# Design review: a minibinder for nitrogen regulation protein NR(II)

The target is nitrogen regulation protein NR(II) from Enterobacteriaceae.

Target sequence: MATGTQPDAGQILNSLINSILLIDDNLAIHYANPAAQQLLAQSSRKLFGTPLPELLSYFSLNIELMQESLEAGQGFTDNEVTLVIDGRSHILSVTAQRMPDGMILLGDGSDG

Starting binder: PSEIELAFRLLMRALSLLIRKIRERRREEAEDEEEAEEEENKPFYVLIFNPAGAGSSAFLAASLVASAKQILADYLN

Structure prediction before any mutation:
């Protein structure tokens, strides 16, 4: 039995074939899983702190609408987004959500 | 609890722990308390990219369930 140890939650991010980005409200990238690093064709050093639109020569996603929806407490989905990275085009679906504070998932503040 | 619900909870837990680590690192690097408080309150957005077309939500759910099953199987065995 693994005493006092749980599965490493980061394993799910690393094992997913979905590209996952974590960005702030200025669109700066704070995390990209391996699939996202492959999609963006950039090392994690180049990605960290870079606003996502600066990496793309074209991005059809309506960023303003996305931010409005997320700030209204709603999810955002666009099922047909074209992006061009380093001369290569991709047609993808994008789902976005605003992440809660780090305290919400614990349900209280006792060990917060 | 359905497999999808469990897999989603694992993903949300992973993202929350990641954000917590990012905020802790930023707090340690902050020059003063005002900067540290600002980092603590900064919102994050998660973006997930999948193949285009009908069933993008189903693709994400299937990927999550498969990954969660593998992780759980490794933990229990």

Nothing here is measured: every structure and every effect on binding is a model's prediction.

## Isoleucine in place of Leu18

With isoleucine in place of the binder's Leu18, computed affinity is on par with the starting design, which remains the current lead. On the first helix, leucine touches target Leu22 and Tyr31, whereas isoleucine reaches only Tyr31. A new contact between binder Leu11 and target Leu13 may offset the loss.

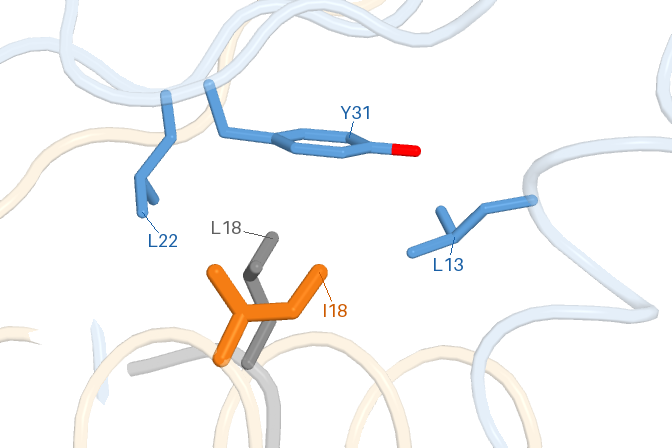
Isoleucine (orange) in place of Leu18 (gray), with target Leu13, Leu22 and Tyr31 in blue. Dashes in these pictures mark polar contacts in a single prediction; the discussion ignores those that don't recur across predictions.

## Arginine in place of Lys42, leucine in place of Phe49

This step puts arginine in place of Lys42 and leucine in place of Phe49. The predicted verdict is a gain, making this the current lead. In the loop before the binder's strand, Arg42 keeps lysine's salt bridge to target Asp24 and adds another to Asp25. On the strand, Leu49 holds target Ser19, Leu21, Leu92 and Val94 but gives up Leu39 and Leu83. The pose also shifts, and neither edit can be credited alone.

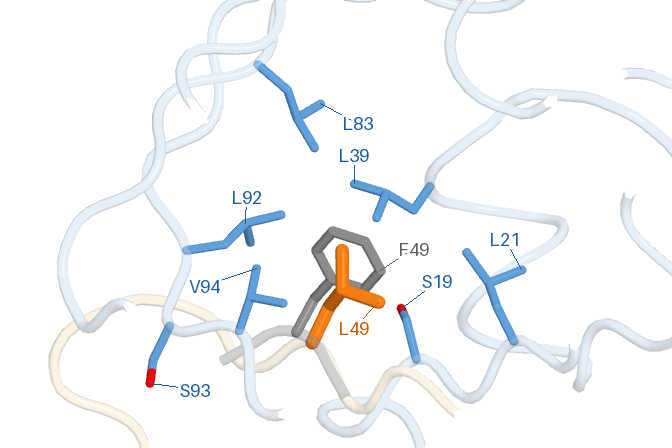
Leucine in place of Phe49, with target Leu21, Leu39, Leu83, Leu92 and Val94.

## Glycine in place of Phe8

With glycine in place of Phe8, the complex is expected to form less readily than the current lead's. The first-helix ring rests against target Gln97, while glycine only grazes target Met103 and Leu106 in a shifted pose. Lost packing and a more flexible helix are both plausible causes.

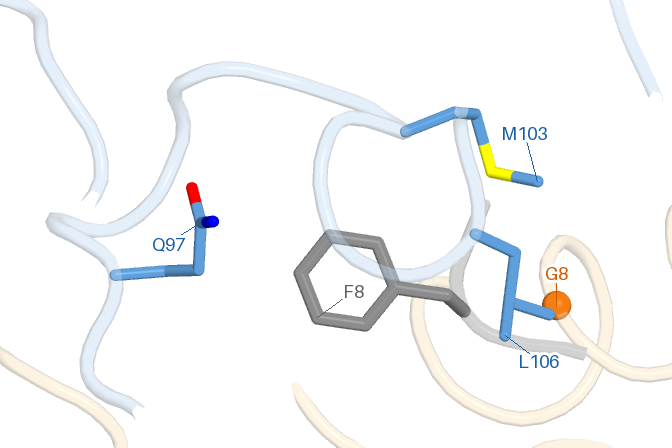
Glycine in place of Phe8, with target Gln97, Met103 and Leu106.

## Tryptophan in place of Tyr45

Tryptophan in place of Tyr45 is predicted to engage the target far worse than the current lead does. This strand tyrosine lies against target Ile23, Asp24, Asp25, Gln67, Leu70 and Arg98, and hydrogen-bonds to Glu71. Tryptophan keeps most of that packing and reaches target Leu27, but loses Asp24 and the Glu71 bond. Its larger ring apparently cannot make up for them.

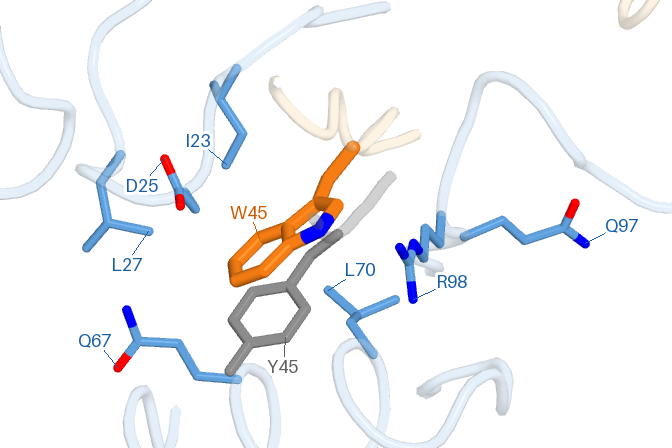
Tryptophan in place of Tyr45, with target Ile23, Leu27, Gln67, Leu70 and Arg98.

## Tyrosine in place of Arg42

Computed affinity declines with tyrosine in place of Arg42. The new loop residue touches and hydrogen-bonds to target Asp24, but the salt bridges to Asp24 and Asp25 disappear and the pose moves. This acidic patch seems to prefer a positive partner.

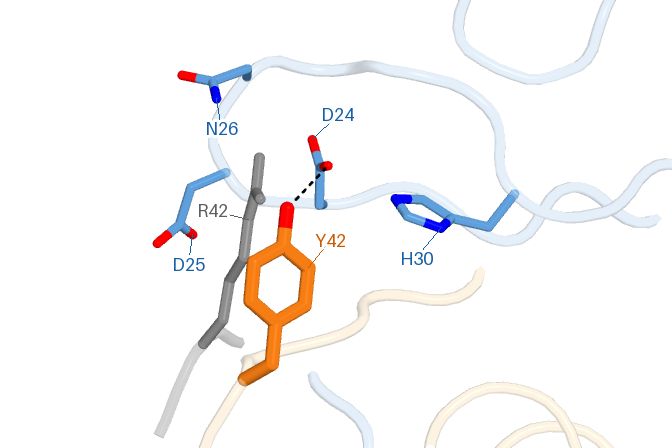
Tyrosine in place of Arg42, with target Asp24, Asp25, Asn26 and His30.

## Valine in place of Leu11, phenylalanine in place of Leu49

For valine in place of Leu11 with phenylalanine in place of Leu49, the predicted verdict is a loss. As the pose shifts, helix position 11 trades target Ile20 for Leu16, and the restored strand phenylalanine regains target Leu39. The extra reach brings no net benefit, though either edit could be responsible.

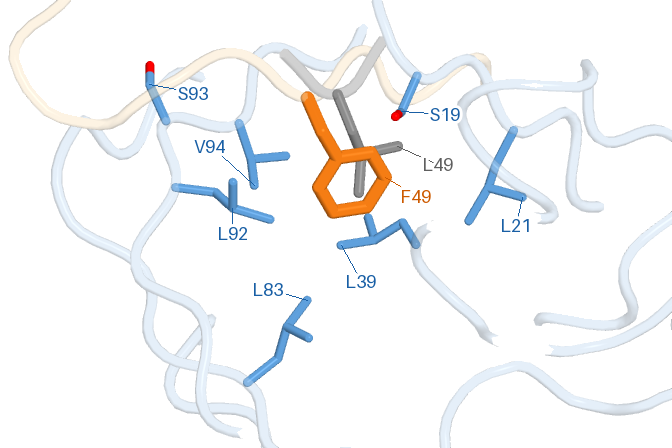
Phenylalanine in place of Leu49, with target Leu21, Leu39, Leu92 and Val94.

## Arginine in place of Leu47

If the binder carries arginine in place of Leu47, the complex is expected to form far less readily. Leucine sits mid-strand, pairing its backbone with target Leu21 and fitting against Ile23, Val94 and Ala96. The variant cannot be placed reliably, so its contacts are unknown. Burying a charge among those nonpolar side chains is the likely problem.

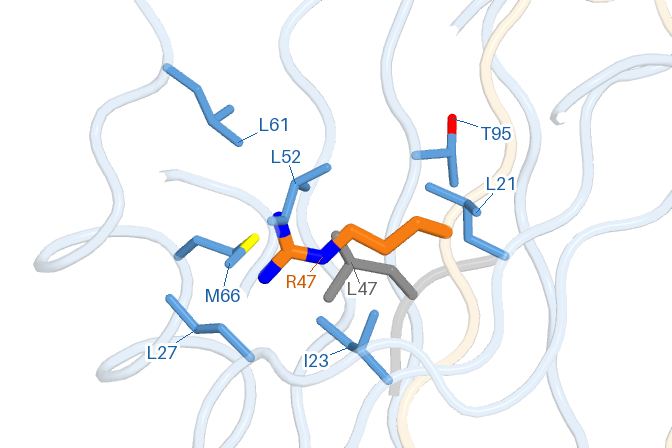
Arginine in place of Leu47, with target Leu21, Ile23, Leu27 and Met66.

## Leucine in place of Arg42, serine in place of Tyr45

With leucine in place of Arg42 and serine in place of Tyr45, modelled engagement is worse than the current lead's. Leu42 touches target Asp24 but cannot form salt bridges. Ser45 keeps the backbone bond to target Ile23 and hydrogen-bonds to Arg98, yet loses the ring's packing and the Glu71 bond. The pose shifts, and the costs of the edits cannot be separated.

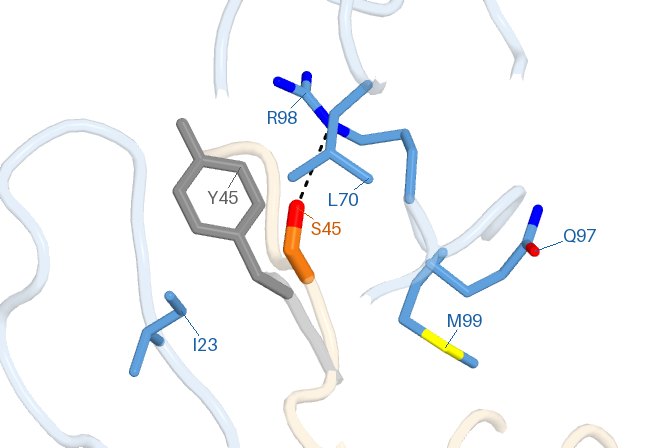
Serine in place of Tyr45, the old binder overlaid on the new pose, with target Ile23, Leu70 and Arg98.

## Isoleucine in place of Ala52

Isoleucine in place of Ala52 leaves computed affinity about level, so the current lead stands. In the loop after the strand, alanine touches target Ile91 and bonds to its backbone. Isoleucine extends the packing to target Glu80 and Leu92 but loses that hydrogen bond, apparently an even trade.

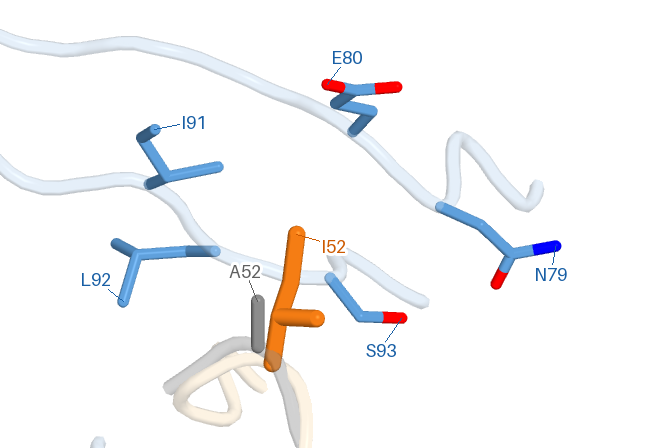
Isoleucine in place of Ala52, with target Glu80, Ile91 and Leu92.

## Phenylalanine in place of Tyr45

This step puts phenylalanine in place of Tyr45, and the prediction is a loss. The ring retains most of its neighbours, but the bond to target Glu71 and the contact with Gln67 go, and the pose shifts. Since only the hydroxyl is removed, and tryptophan and serine also lose the Glu71 bond, that bond probably matters.

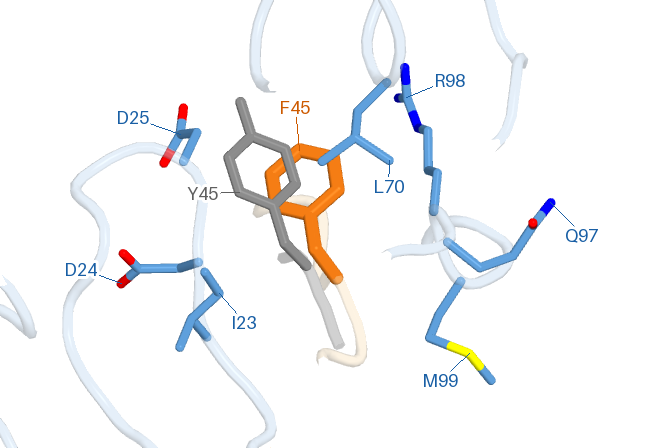
Phenylalanine in place of Tyr45, with target Ile23, Asp24, Asp25, Leu70 and Arg98.

## Isoleucine in place of Leu15

Given isoleucine in place of Leu15, the complex is predicted to form less readily. Leucine reaches from the first helix to target Leu22 and Met99, while isoleucine keeps only Met99. Branching nearer the backbone may suit this spot poorly. Binder Arg42 also loses its salt bridge to target Asp25.

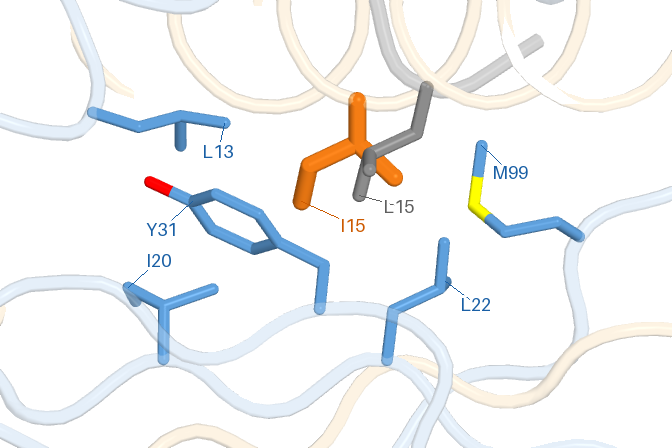
Isoleucine in place of Leu15, with target Ile20, Leu22 and Met99.

## Leucine in place of Ile19

With leucine in place of Ile19, one helical turn further along, the target is predicted to be engaged less well. Both side chains meet target Leu22 and Met99, so local contacts do not explain the result. Elsewhere some contacts form and others break, including binder Ser67's hydrogen bond to target Asn33.

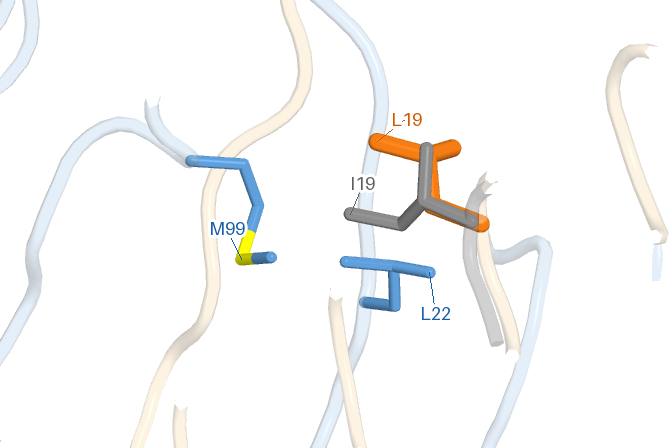
Leucine in place of Ile19, the old binder overlaid on the new pose, with target Leu22 and Met99.

## Asparagine in place of Phe44

Computed affinity falls sharply with asparagine in place of Phe44. At the start of the strand, phenylalanine covers target Leu22, Asp24, His30 and Met99. Asparagine adds hydrogen bonds to target Ile23 and Asp25 but gives up that packing, and binder Ile19 loses target Met99. The added bonds seem a poor substitute for an aromatic ring.

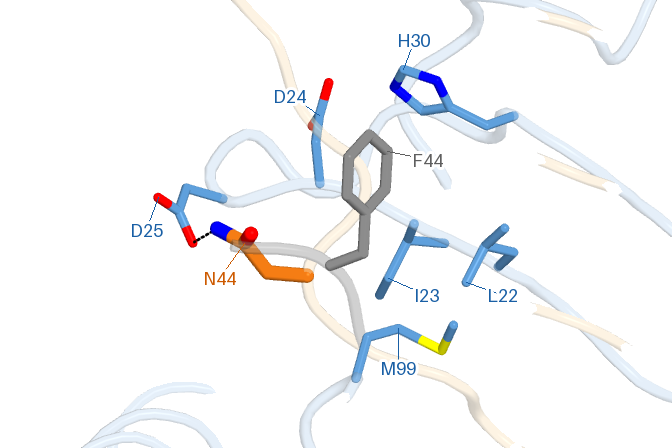
Asparagine in place of Phe44, with target Leu22, Ile23, Asp25, His30 and Met99.

## Serine in place of Phe8, methionine in place of Ile48

Serine in place of Phe8 comes with methionine in place of Ile48, and the modelled verdict is a loss. Ser8 touches target Ile104 instead of Gln97. On the strand, Met48 keeps the backbone bond to target Thr95 and reaches Leu105. The earlier glycine result points to the missing ring, but methionine's effect is not isolated.

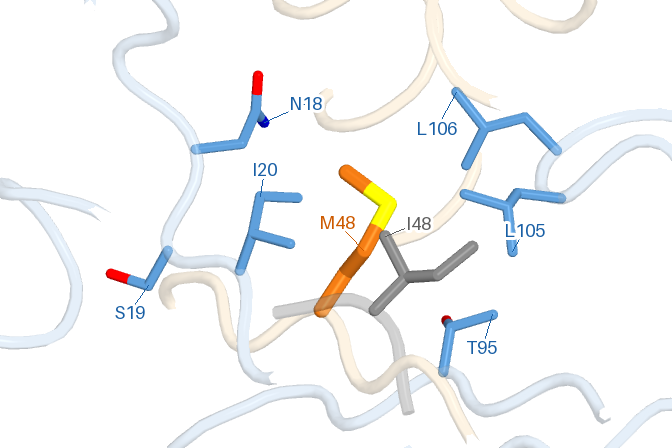
Methionine in place of Ile48, with target Asn18, Ile20, Thr95 and Leu105.

## Tyrosine in place of Phe44

With tyrosine in place of Phe44, the complex is expected to form more readily, and this becomes the current lead. The ring keeps target Leu22, Asp24, His30 and Met99, with no hydrogen bond evident for its hydroxyl, so the benefit may be indirect. Binder Arg26 takes over the salt bridge to target Asp24 from Arg42. Binder Pro43 and Leu47 gain target Glu71 and Met66 respectively, while binder Tyr45 loses target Asp25.

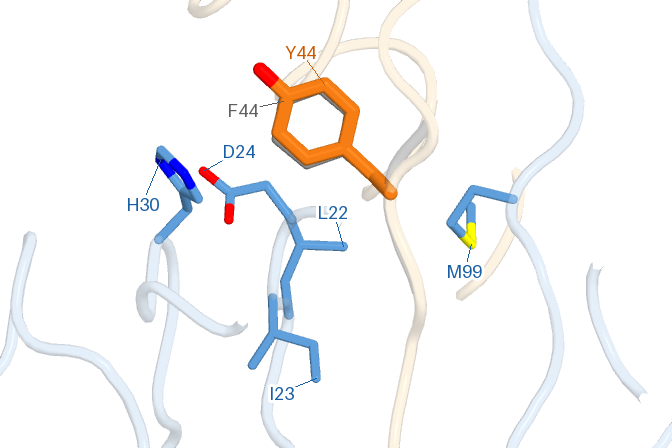
Tyrosine in place of Phe44, with target Leu22, Asp24, His30 and Met99.

## Arginine in place of Met12, histidine in place of Leu49

With arginine in place of Met12 and histidine in place of Leu49, predicted engagement is far worse than the current lead's. The first-helix methionine rests on target Met99, which arginine hardly reaches. His49 adds hydrogen bonds to target Asn18 and Ser93 but loses Leu21 and Val94, and the pose shifts. Both edits put polar groups at nonpolar contacts, and either could account for the drop.

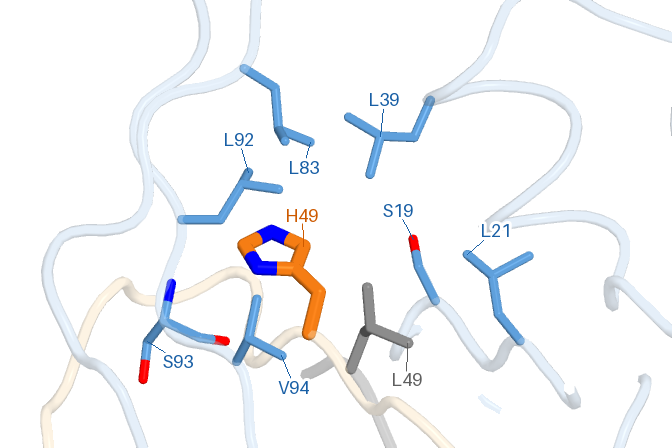
Histidine in place of Leu49, with target Ser19, Leu21, Leu92, Ser93 and Val94.

## What this target wants from a binder

The best design carries arginine in place of Lys42, tyrosine in place of Phe44 and leucine in place of Phe49. It is predicted to bind better than the starting design, and its interface is modelled with confidence.

Final binder: PSEIELAFRLLMRALSLLIRKIRERRREEAEDEEEAEEEENRPYYVLILNPAGAGSSAFLAASLVASAKQILADYLN

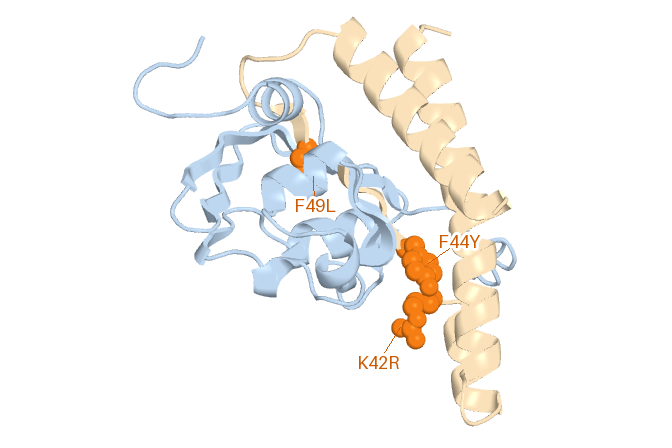
The final complex, with the target pale blue, the binder pale orange and the changed side chains as orange spheres.

The predictions favor a binder strand, residues 44 to 50, whose backbone bonds alternately to the target strands spanning Ser19 to Ile23 and Ser93 to Met99. Along it they favor an aromatic ring at 44, with tyrosine the best tried, and tyrosine at 45 to reach target Glu71. Leucine is preferred at binder positions 47 and 49, although the evidence for 49 comes only from paired edits. Just before the strand, arginine at 42 suits the target's acidic Asp24 and Asp25.

On the binder's first helix, the predictions favor keeping Phe8 against target Gln97, and Leu15 and Ile19 against target Leu22 and Met99. Binder positions 18 and 52 tolerate isoleucine without gain. The predictions argue against a charge at 47, small residues at 8 or 44, the replacements tried for Tyr45, and exchanging leucine and isoleucine at 15 or 19. Where a step trades nonpolar packing for new hydrogen bonds, predicted binding weakens.